A glutamate on one of the target's helices lies at the center of this binding site, where the heavy chain (HC) and light chain (LC) of an antibody Fv meet. The target is a NadR/Ttd14 AAA domain-containing protein, or possibly one domain of it, from an unclassified Caudoviricetes phage. All structures and binding outcomes here are computed, not measured.

Target sequence: MSKIIFLCGSSSVGKTTIMHALEKYGAKPVVMSFRHVRAKLNNPSWADLGRKAALARQQQTLGFDIYRERLTEASGWKDDETYVFERCPVDIAGYSHSFRLNKLAMEMVEESISLFKLLADVHKVALIYRPVDMSFRYDRDDNARPSMHVRMKCDSFIDTNIDYVAQALSRSKNFKFMRSFVNDGEEIEDILKLVK

Starting Fv: VH: QVQLQQSGAELVRPGTSVKMSCKAAGYNFAMLSTGWIKQRPGHGLEWIGDILPIRGKINYNEKFKVKATLTADTSSVTAYMQLSSLTSEDSAIYYCTRLGTTSFAYWGQGTLVTVSA VL: DIVMTQSPSSLAMSVGQKVTLSCKSSQSYTGKFSPLSSLAWYQQKPGQSPKMLVYFGFLPASGVPDRFIGSGSGTDFTLTISSVQAEDLADYFCQQKYNNPFTFGAGTKLELK

Modelled complex:
Amino acid sequence: MSKIIFLCGSSSVGKTTIMHALEKYGAKPVVMSFRHVRAKLNNPSWADLGRKAALARQQQTLGFDIYRERLTEASGWKDDETYVFERCPVDIAGYSHSFRLNKLAMEMVEESISLFKLLADVHKVALIYRPVDMSFRYDRDDNARPSMHVRMKCDSFIDTNIDYVAQALSRSKNFKFMRSFVNDGEEIEDILKLVK
Amino acid sequence: QVQLQQSGAELVRPGTSVKMSCKAAGYNFAMLSTGWIKQRPGHGLEWIGDILPIRGKINYNEKFKVKATLTADTSSVTAYMQLSSLTSEDSAIYYCTRLGTTSFAYWGQGTLVTVSA
Amino acid sequence: DIVMTQSPSSLAMSVGQKVTLSCKSSQSYTGKFSPLSSLAWYQQKPGQSPKMLVYFGFLPASGVPDRFIGSGSGTDFTLTISSVQAEDLADYFCQQKYNNPFTFGAGTKLELK
Repeated sequence: MSKIIFLCGSSSVGKTTIMHALEKYGAKPVVMSFRHVRAKLNNPSWADLGRKAALARQQQTLGFDIYRERLTEASGWKDDETYVFERCPVDIAGYSHSFRLNKLAMEMVEESISLFKLLADVHKVALIYRPVDMSFRYDRDDNARPSMHVRMKCDSFIDTNIDYVAQALSRSKNFKFMRSFVNDGEEIEDILKLVK
Repeated sequence: QVQLQQSGAELVRPGTSVKMSCKAAGYNFAMLSTGWIKQRPGHGLEWIGDILPIRGKINYNEKFKVKATLTADTSSVTAYMQLSSLTSEDSAIYYCTRLGTTSFAYWGQGTLVTVSA
Repeated sequence: DIVMTQSPSSLAMSVGQKVTLSCKSSQSYTGKFSPLSSLAWYQQKPGQSPKMLVYFGFLPASGVPDRFIGSGSGTDFTLTISSVQAEDLADYFCQQKYNNPFTFGAGTKLELK
């Protein structure tokens, strides 16, 4: 039975640090990138995504479709390895909400529940949500990263809906949920225990 | 590594049936769909249908719904396709595929069926 | 049924030339997800099974050389081979998985001049 750890939260909440720590314990990182999606759309600025609903919808639906393909493939894994995904499908919903695609964002939350149930039928799954520490200072806005406003709206949406997602999975014996607040070795071991 | 190994070529008479197999390896067979594709020279590629073993869900191309019967056996890790009431139009290479959500990512080597009087 | 129309039907090229293959669908996907999510390109060499080159209309399959580039949107899609190699002699098919029945184009045969 494969073991799958999802790191959930907006960009810049320290997911890469957690992923590297888990990698030291033998977890295999799975990189999920919107780079090809954004290049396909001529690398729209984050301001353009906030202004142009059709463009934002194209980016977010294509990215979600690719993610669904990857998770469907993962349901067919037949090993005993531990995998860590630096993104979860609820992250994509959070950004969709930030672009005012509210109905689409809620549809993505519901489909994320279905995808987690699919995976938890055959694998041990942990969803690790890392909220923004309000004492953190985001980097300055640039075209390569979402603005602080976009990231904060995304974080708020994820925080509100992640408990709904966890509750919907509460009867699955193979699914575990944890909020992550610190980056110490004790927390990393606790995360690994969730999929043991 | 994903592998799909199909049964050998079949030489059969019109009006009979044939059952071919597709043995899977390298993935959880029950969790992913197995599809079937027909190829004849001059007729291109035609999707016949697919089966998802864990849910017993089968999708057929309406053109093949009476002709083809798809089954799967999770204990032997094998998908099957039976073709009934064979005619010369059924002479083709038949591929099994393991589906992604949107495409036919992995293919078996094909089973040649020849229907001859 | 969605008809996938490929052009040209055959093409003779020299090594190193840029090739563009066309695929047009008779209708676009109008559901909540992108039409590109259901479009794939396959290569079939003589005597072999088809091999997926591109999925989602633009993403290269694992192990596919960078010279194979999928593009397009709506109903118009292309596969570009930026510099044809001798081993690219094959038939090329596009395929949609929008609606049942899932359909393939009739193919483009690429021949070496």

Numbering runs sequentially along each chain. Binder residues carry HC or LC; all others, such as the central Glu69, are the target's. Each mutant is compared with the reference, the best design so far.

The first mutant combines HC N28R and LC T30S. HC Asn28, in CDR-H1, rests on Gly76 and shares a backbone hydrogen bond with it; LC Thr30 has no lasting target contact. The predicted outcome for target engagement is an improvement, and both mutations enter the reference. HC Arg28 keeps the bond, reaches Trp77, Lys78 and Val122, and hydrogen-bonds to the Trp77 backbone. Its length probably helps, although LC Ser30, still out of contact, is not tested separately.

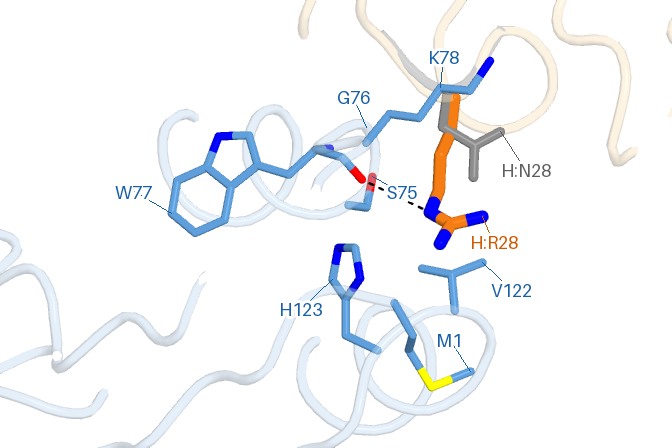
HC N28R near Gly76, Trp77, Lys78 and Val122, with the old side chain gray, the new one orange and target residues blue. Here and below, any dashes link polar atoms that lie close in one sampled model; the discussion ignores those that don't recur across predictions.

LC S34Y and LC L36T alter CDR-L1, where LC Ser34 touches Leu62 and bonds through its backbone to Asp65, and LC Leu36 lies against Lys40. The pair likely leaves complex formation unaffected, so the reference stands. LC Tyr34 rests on Asp65 and hydrogen-bonds to Arg68, while LC Thr36 loses contact. Gains and losses may cancel.

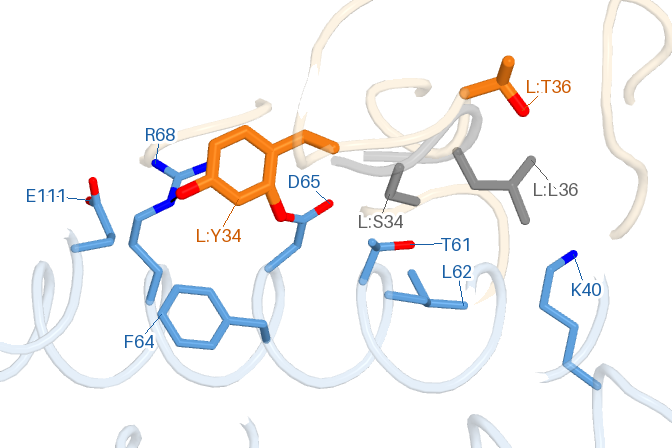
LC S34Y and LC L36T with Lys40, Leu62, Asp65 and Arg68.

HC Y27N replaces a tyrosine that grazes Gly76 and Lys78, and HC T102V a CDR-H3 threonine whose backbone bonds to Glu69. Afterward, predicted affinity falls far below the reference, and no reliable binding mode emerges. The lost aromatic ring may have supported CDR-H1, but either mutation could be responsible.

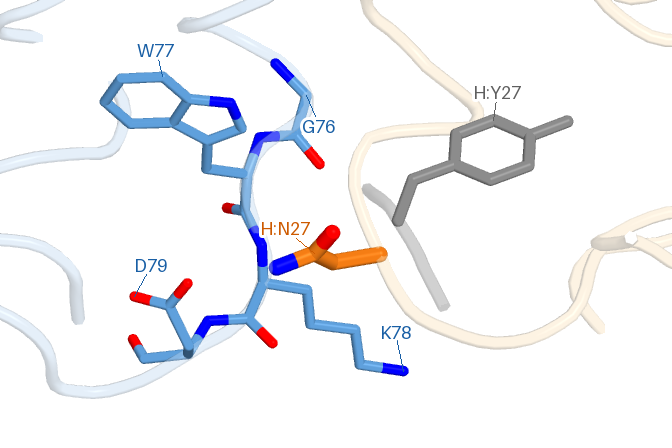
HC Y27N, overlaid on the earlier pose, near Gly76 and Lys78.

HC R28F changes the arginine lying across Gly76, Trp77, Lys78 and Val122, while LC F58W enlarges a CDR-L2 ring set among His36, Val37, Lys40 and Leu62. The computed outcome is a large loss, with no dependable placement of the Fv. Phenylalanine lacks arginine's side-chain hydrogen bonding, and tryptophan may crowd the other site.

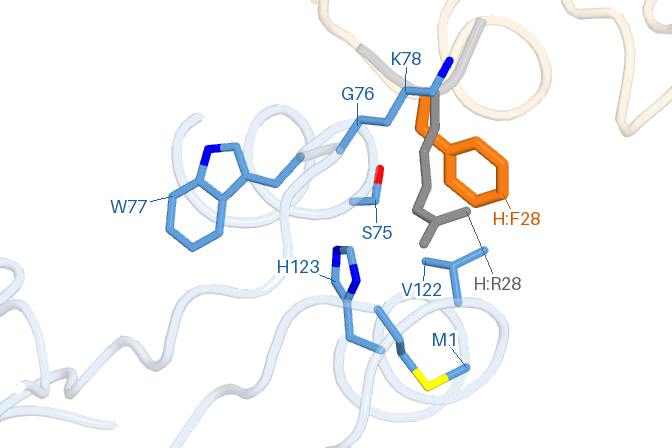
HC R28F, overlaid on the earlier pose, near Gly76, Trp77 and Val122.

LC L36Y, on its own, replaces the leucine against Lys40. It likely makes no difference to complex formation and is not kept. The tyrosine touches Leu62 as well as Lys40, so this position appears to accommodate bulk without rewarding it.

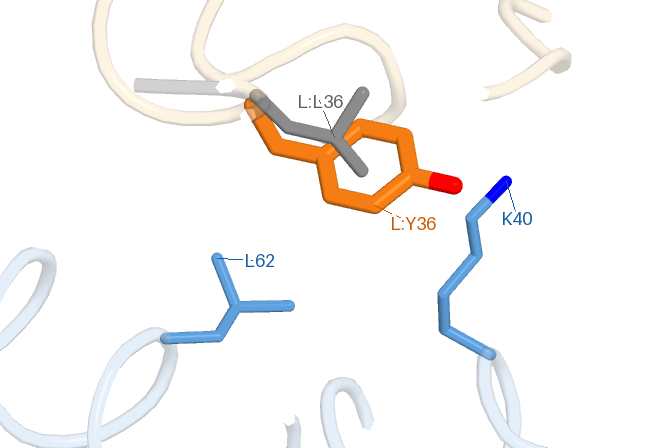
LC L36Y beside Lys40 and Leu62.

LC F33E is paired with LC F58Y. LC Phe33 bonds through its backbone to Thr61 and covers Thr61, Asp65, Arg68 and Leu104; LC Phe58 sits between His36, Val37, Lys40 and Leu62. The binder is expected to lose much of its affinity, and its position becomes uncertain. A carboxylate near Asp65 could be repelled, and an added hydroxyl may fit poorly in the LC Phe58 pocket.

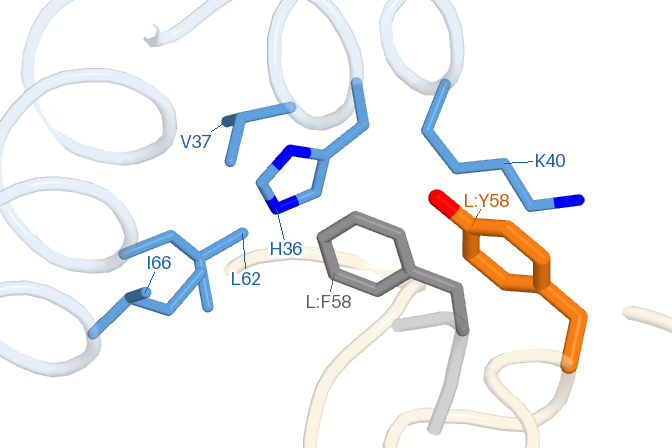
LC F58Y among His36, Val37, Lys40 and Leu62.

HC Y27N returns with HC L32F. The tyrosine skims Gly76 and Lys78, and the leucine lies on Thr72 and Gly76. The predicted result is again a large loss, without a trustworthy complex. Both mutants carrying HC Y27N fare badly, which casts suspicion on it, though a rigid ring might also fit poorly against the target's helix.

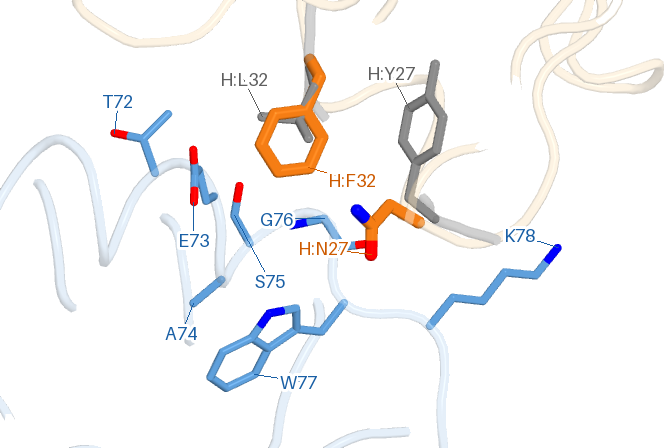
HC L32F and HC Y27N, overlaid on the earlier pose, near Thr72, Gly76 and Lys78.

HC R28K accompanies HC L32F, changing the arginine along Gly76 to Lys78 and the leucine on Thr72 and Gly76. This combination likely disfavors complex formation strongly, and the binding mode is unresolved. Lysine preserves the charge but lacks the flat guanidinium group; its effect cannot be separated from that of the larger ring.

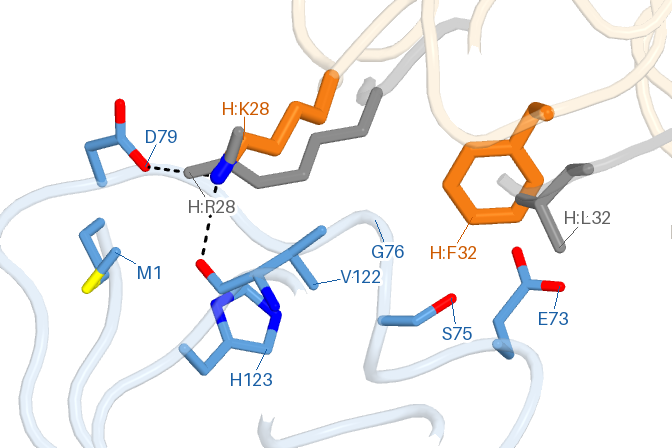
HC R28K and HC L32F near Ser75, Gly76 and Val122.

HC A105K lengthens a CDR-H3 residue that makes no steady contact. After this mutation, the binder shows a predicted gain in affinity and becomes the reference. HC Lys105 forms salt bridges with Glu69 and Glu73, and LC Ser37 gains a hydrogen bond to Asp65. The glutamates lie one helical turn apart, so a single long, positive side chain can reach both, which probably explains the gain.

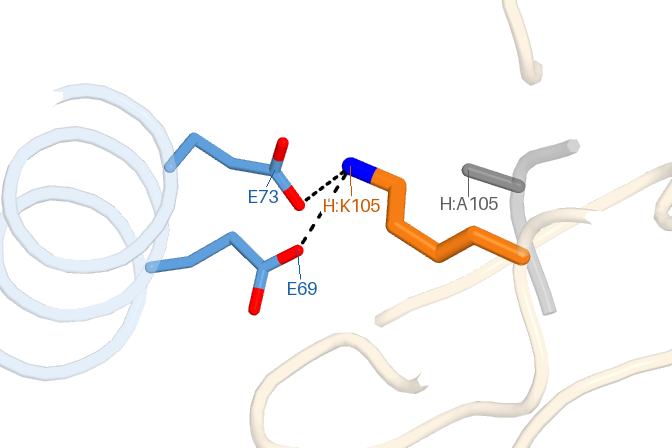
HC A105K with Glu69 and Glu73.

HC T101K and LC L59Q replace a threonine that hydrogen-bonds to Glu69 and touches Thr72, and a leucine resting on Ile66. The modelled outcome for engagement is a large loss. HC Lys101 gives up the Glu69 bonds and lies against the like charge of Arg68, while LC Gln59 touches His36 instead of Ile66. Repulsion and lost hydrophobic contact may both contribute: even on an acidic helix, a positive charge needs the appropriate neighbor.

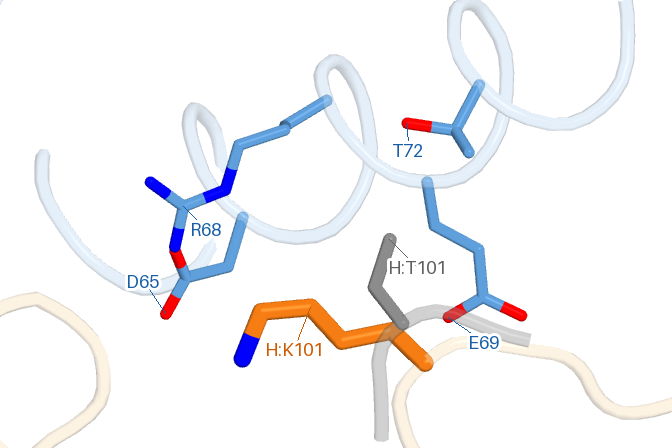
HC T101K near Arg68, Glu69 and Thr72.

HC M31W exchanges a methionine nestled against Ser75, Leu118 and Val122. It likely disfavors complex formation severely. The tryptophan retains only Val122; HC Arg28 also loses Val122, HC Leu32 loses Thr72, and LC Lys32 loses Glu107. Flexible methionine apparently follows a surface that the bulky indole cannot, and the misfit seems to spread to other residues.

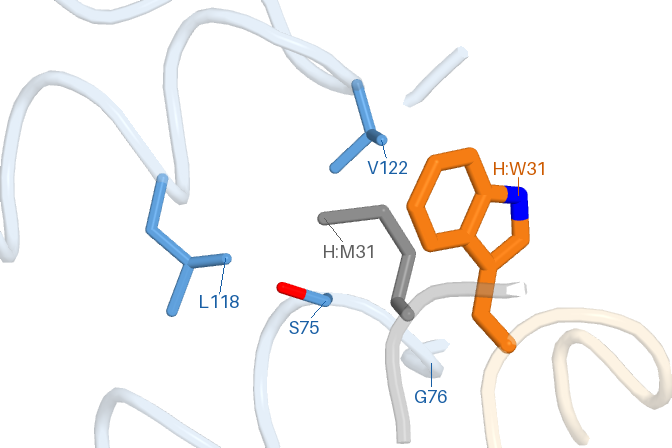
HC M31W near Ser75, Leu118 and Val122.

HC L32F is now combined with LC S34I. The leucine contacts Thr72 and Gly76, while the serine touches Leu62 and bonds through its backbone to Asp65. Expected affinity drops far below the reference, with no credible pose. Every mutant containing HC L32F has fared this way, suggesting limited room there. Size alone is unlikely to count against LC Ile34, since tyrosine was tolerated, although its branching might.

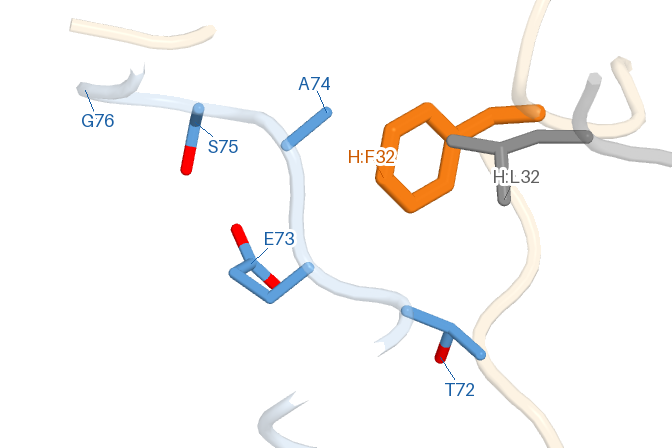
HC L32F near Thr72 and Gly76.

LC G57A, in CDR-L2, and LC N99G, in CDR-L3, change residues with no persistent target contact. The predicted outcome is an improvement, and both join the reference. Neither new residue engages the target, but LC Ser71 gains a hydrogen bond to Lys40, while LC Lys32 leaves Glu107. The contacts offer no clear explanation; altered loop shape is one possibility.

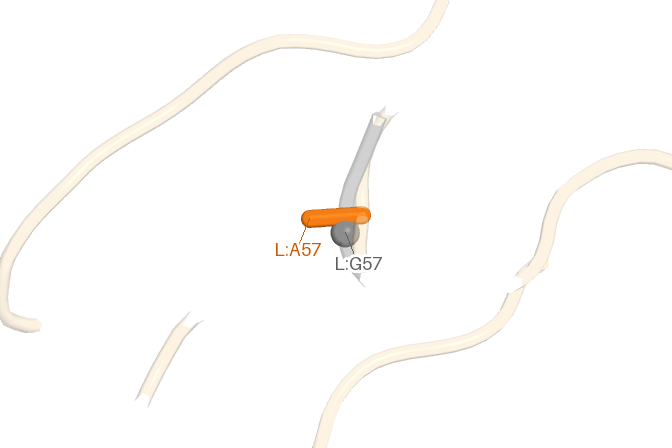
LC G57A, with no target residue close enough to draw.

HC K105A and LC G99N restore starting residues, replacing the lysine paired with Glu69 and Glu73 and a glycine out of contact. The reversions likely disfavor complex formation and are dropped. The lysine's salt bridges and the LC Ser71 bond vanish, although the HC Thr102 backbone regains Glu69 and LC Leu59 regains His36. This agrees with the earlier benefit of the lysine, though LC G99N may contribute.

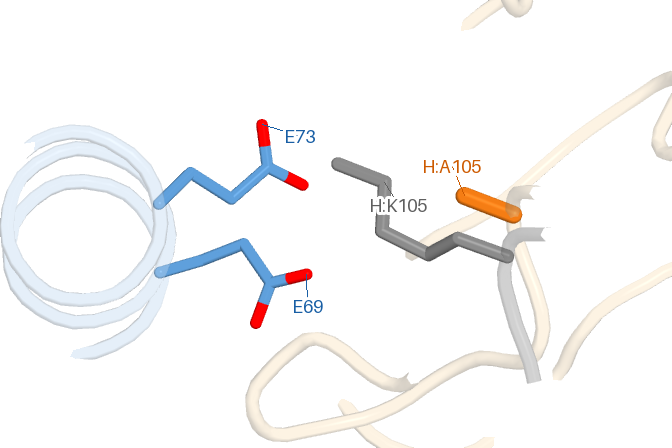
HC K105A with Glu69 and Glu73.

HC I54V shortens a CDR-H2 residue with no stable contact. Predicted affinity remains on a par with the reference, which is retained. Valine also stays clear of the target, so the missing methyl group presumably matters little.

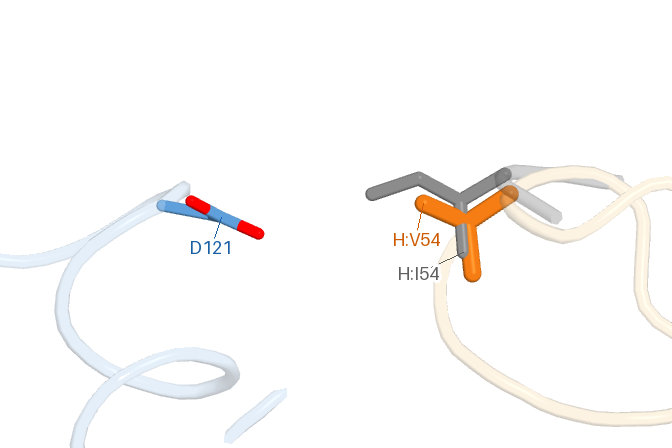
HC I54V near Asp121.

HC R28K reappears with LC Y55N. The arginine bonds to the Trp77 backbone and reaches Val122, whereas the framework tyrosine only brushes Glu69. The computed outcome is a large loss. HC Lys28 forms a salt bridge with Asp79 but gives up the Trp77 bond and Val122, and LC Asn55 still grazes Glu69. Elsewhere, CDR-L1 gains some packing, but the HC Thr101 backbone and LC Ser71 lose hydrogen bonds. Arginine's shape may matter more than its charge, or the tyrosine may brace neighboring loops.

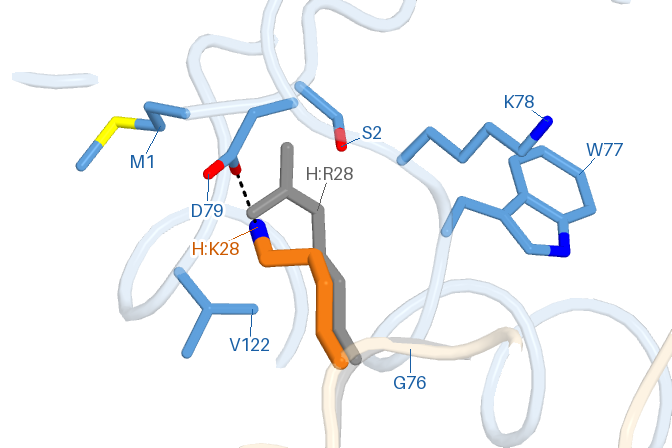
HC R28K, with the old binder overlaid on the new pose, near Trp77, Asp79 and Val122.

HC T101D and LC F58D replace the threonine bonded to Glu69 and the phenylalanine against His36, Lys40 and Leu62. Together they likely disfavor complex formation strongly, leaving no convincing pose. Aspartate could be repelled by Glu69 in the first position and supplies little hydrophobic surface in the second.

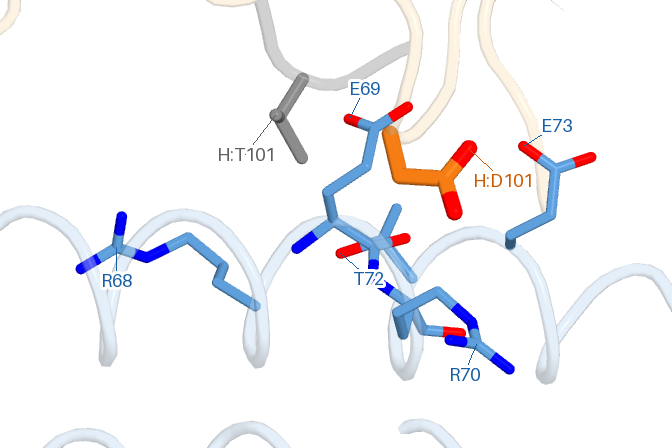
HC T101D, overlaid on the earlier pose, near Arg68, Glu69 and Thr72.

The best design overall carries HC N28R, HC A105K, LC T30S, LC G57A and LC N99G. It is predicted to bind far better than the starting Fv, through a confidently modelled interface.

Final Fv: VH: QVQLQQSGAELVRPGTSVKMSCKAAGYRFAMLSTGWIKQRPGHGLEWIGDILPIRGKINYNEKFKVKATLTADTSSVTAYMQLSSLTSEDSAIYYCTRLGTTSFKYWGQGTLVTVSA VL: DIVMTQSPSSLAMSVGQKVTLSCKSSQSYSGKFSPLSSLAWYQQKPGQSPKMLVYFAFLPASGVPDRFIGSGSGTDFTLTISSVQAEDLADYFCQQKYGNPFTFGAGTKLELK

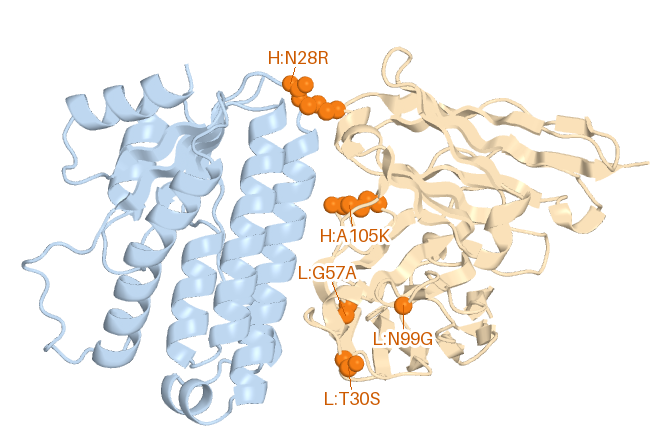
The final complex, with the target pale blue, the binder pale orange and side chains that differ from the start as orange spheres.

For this target, the predictions favor positive side chains aimed at exposed carboxylates: HC Lys105 at Glu69 and Glu73, joined in the final model by HC Arg98 at Glu73 and HC Arg55 at Asp121. They also favor small polar residues along the same helix, with HC Thr101 at Glu69 and LC Ser37 at Asp65. At the helix's end, HC Arg28 suits the backbone of Gly76 and Trp77, flexible HC Met31 fits Leu118 and Val122, and HC Leu32 covers Thr72 and Gly76. On the other side, LC Phe33, LC Phe56, LC Phe58 and LC Leu59 supply nonpolar surface across His36, Leu62, Ile66 and their neighbors.

The clearest change to avoid is tryptophan in place of HC Met31. Paired mutations also argue, less directly, against a ring replacing HC Leu32, either charge replacing HC Thr101, and the substitutions tried for HC Tyr27, HC Arg28 and LC Phe58. LC Leu36 and HC Ile54 appear more forgiving, with no predicted gain from the changes tried.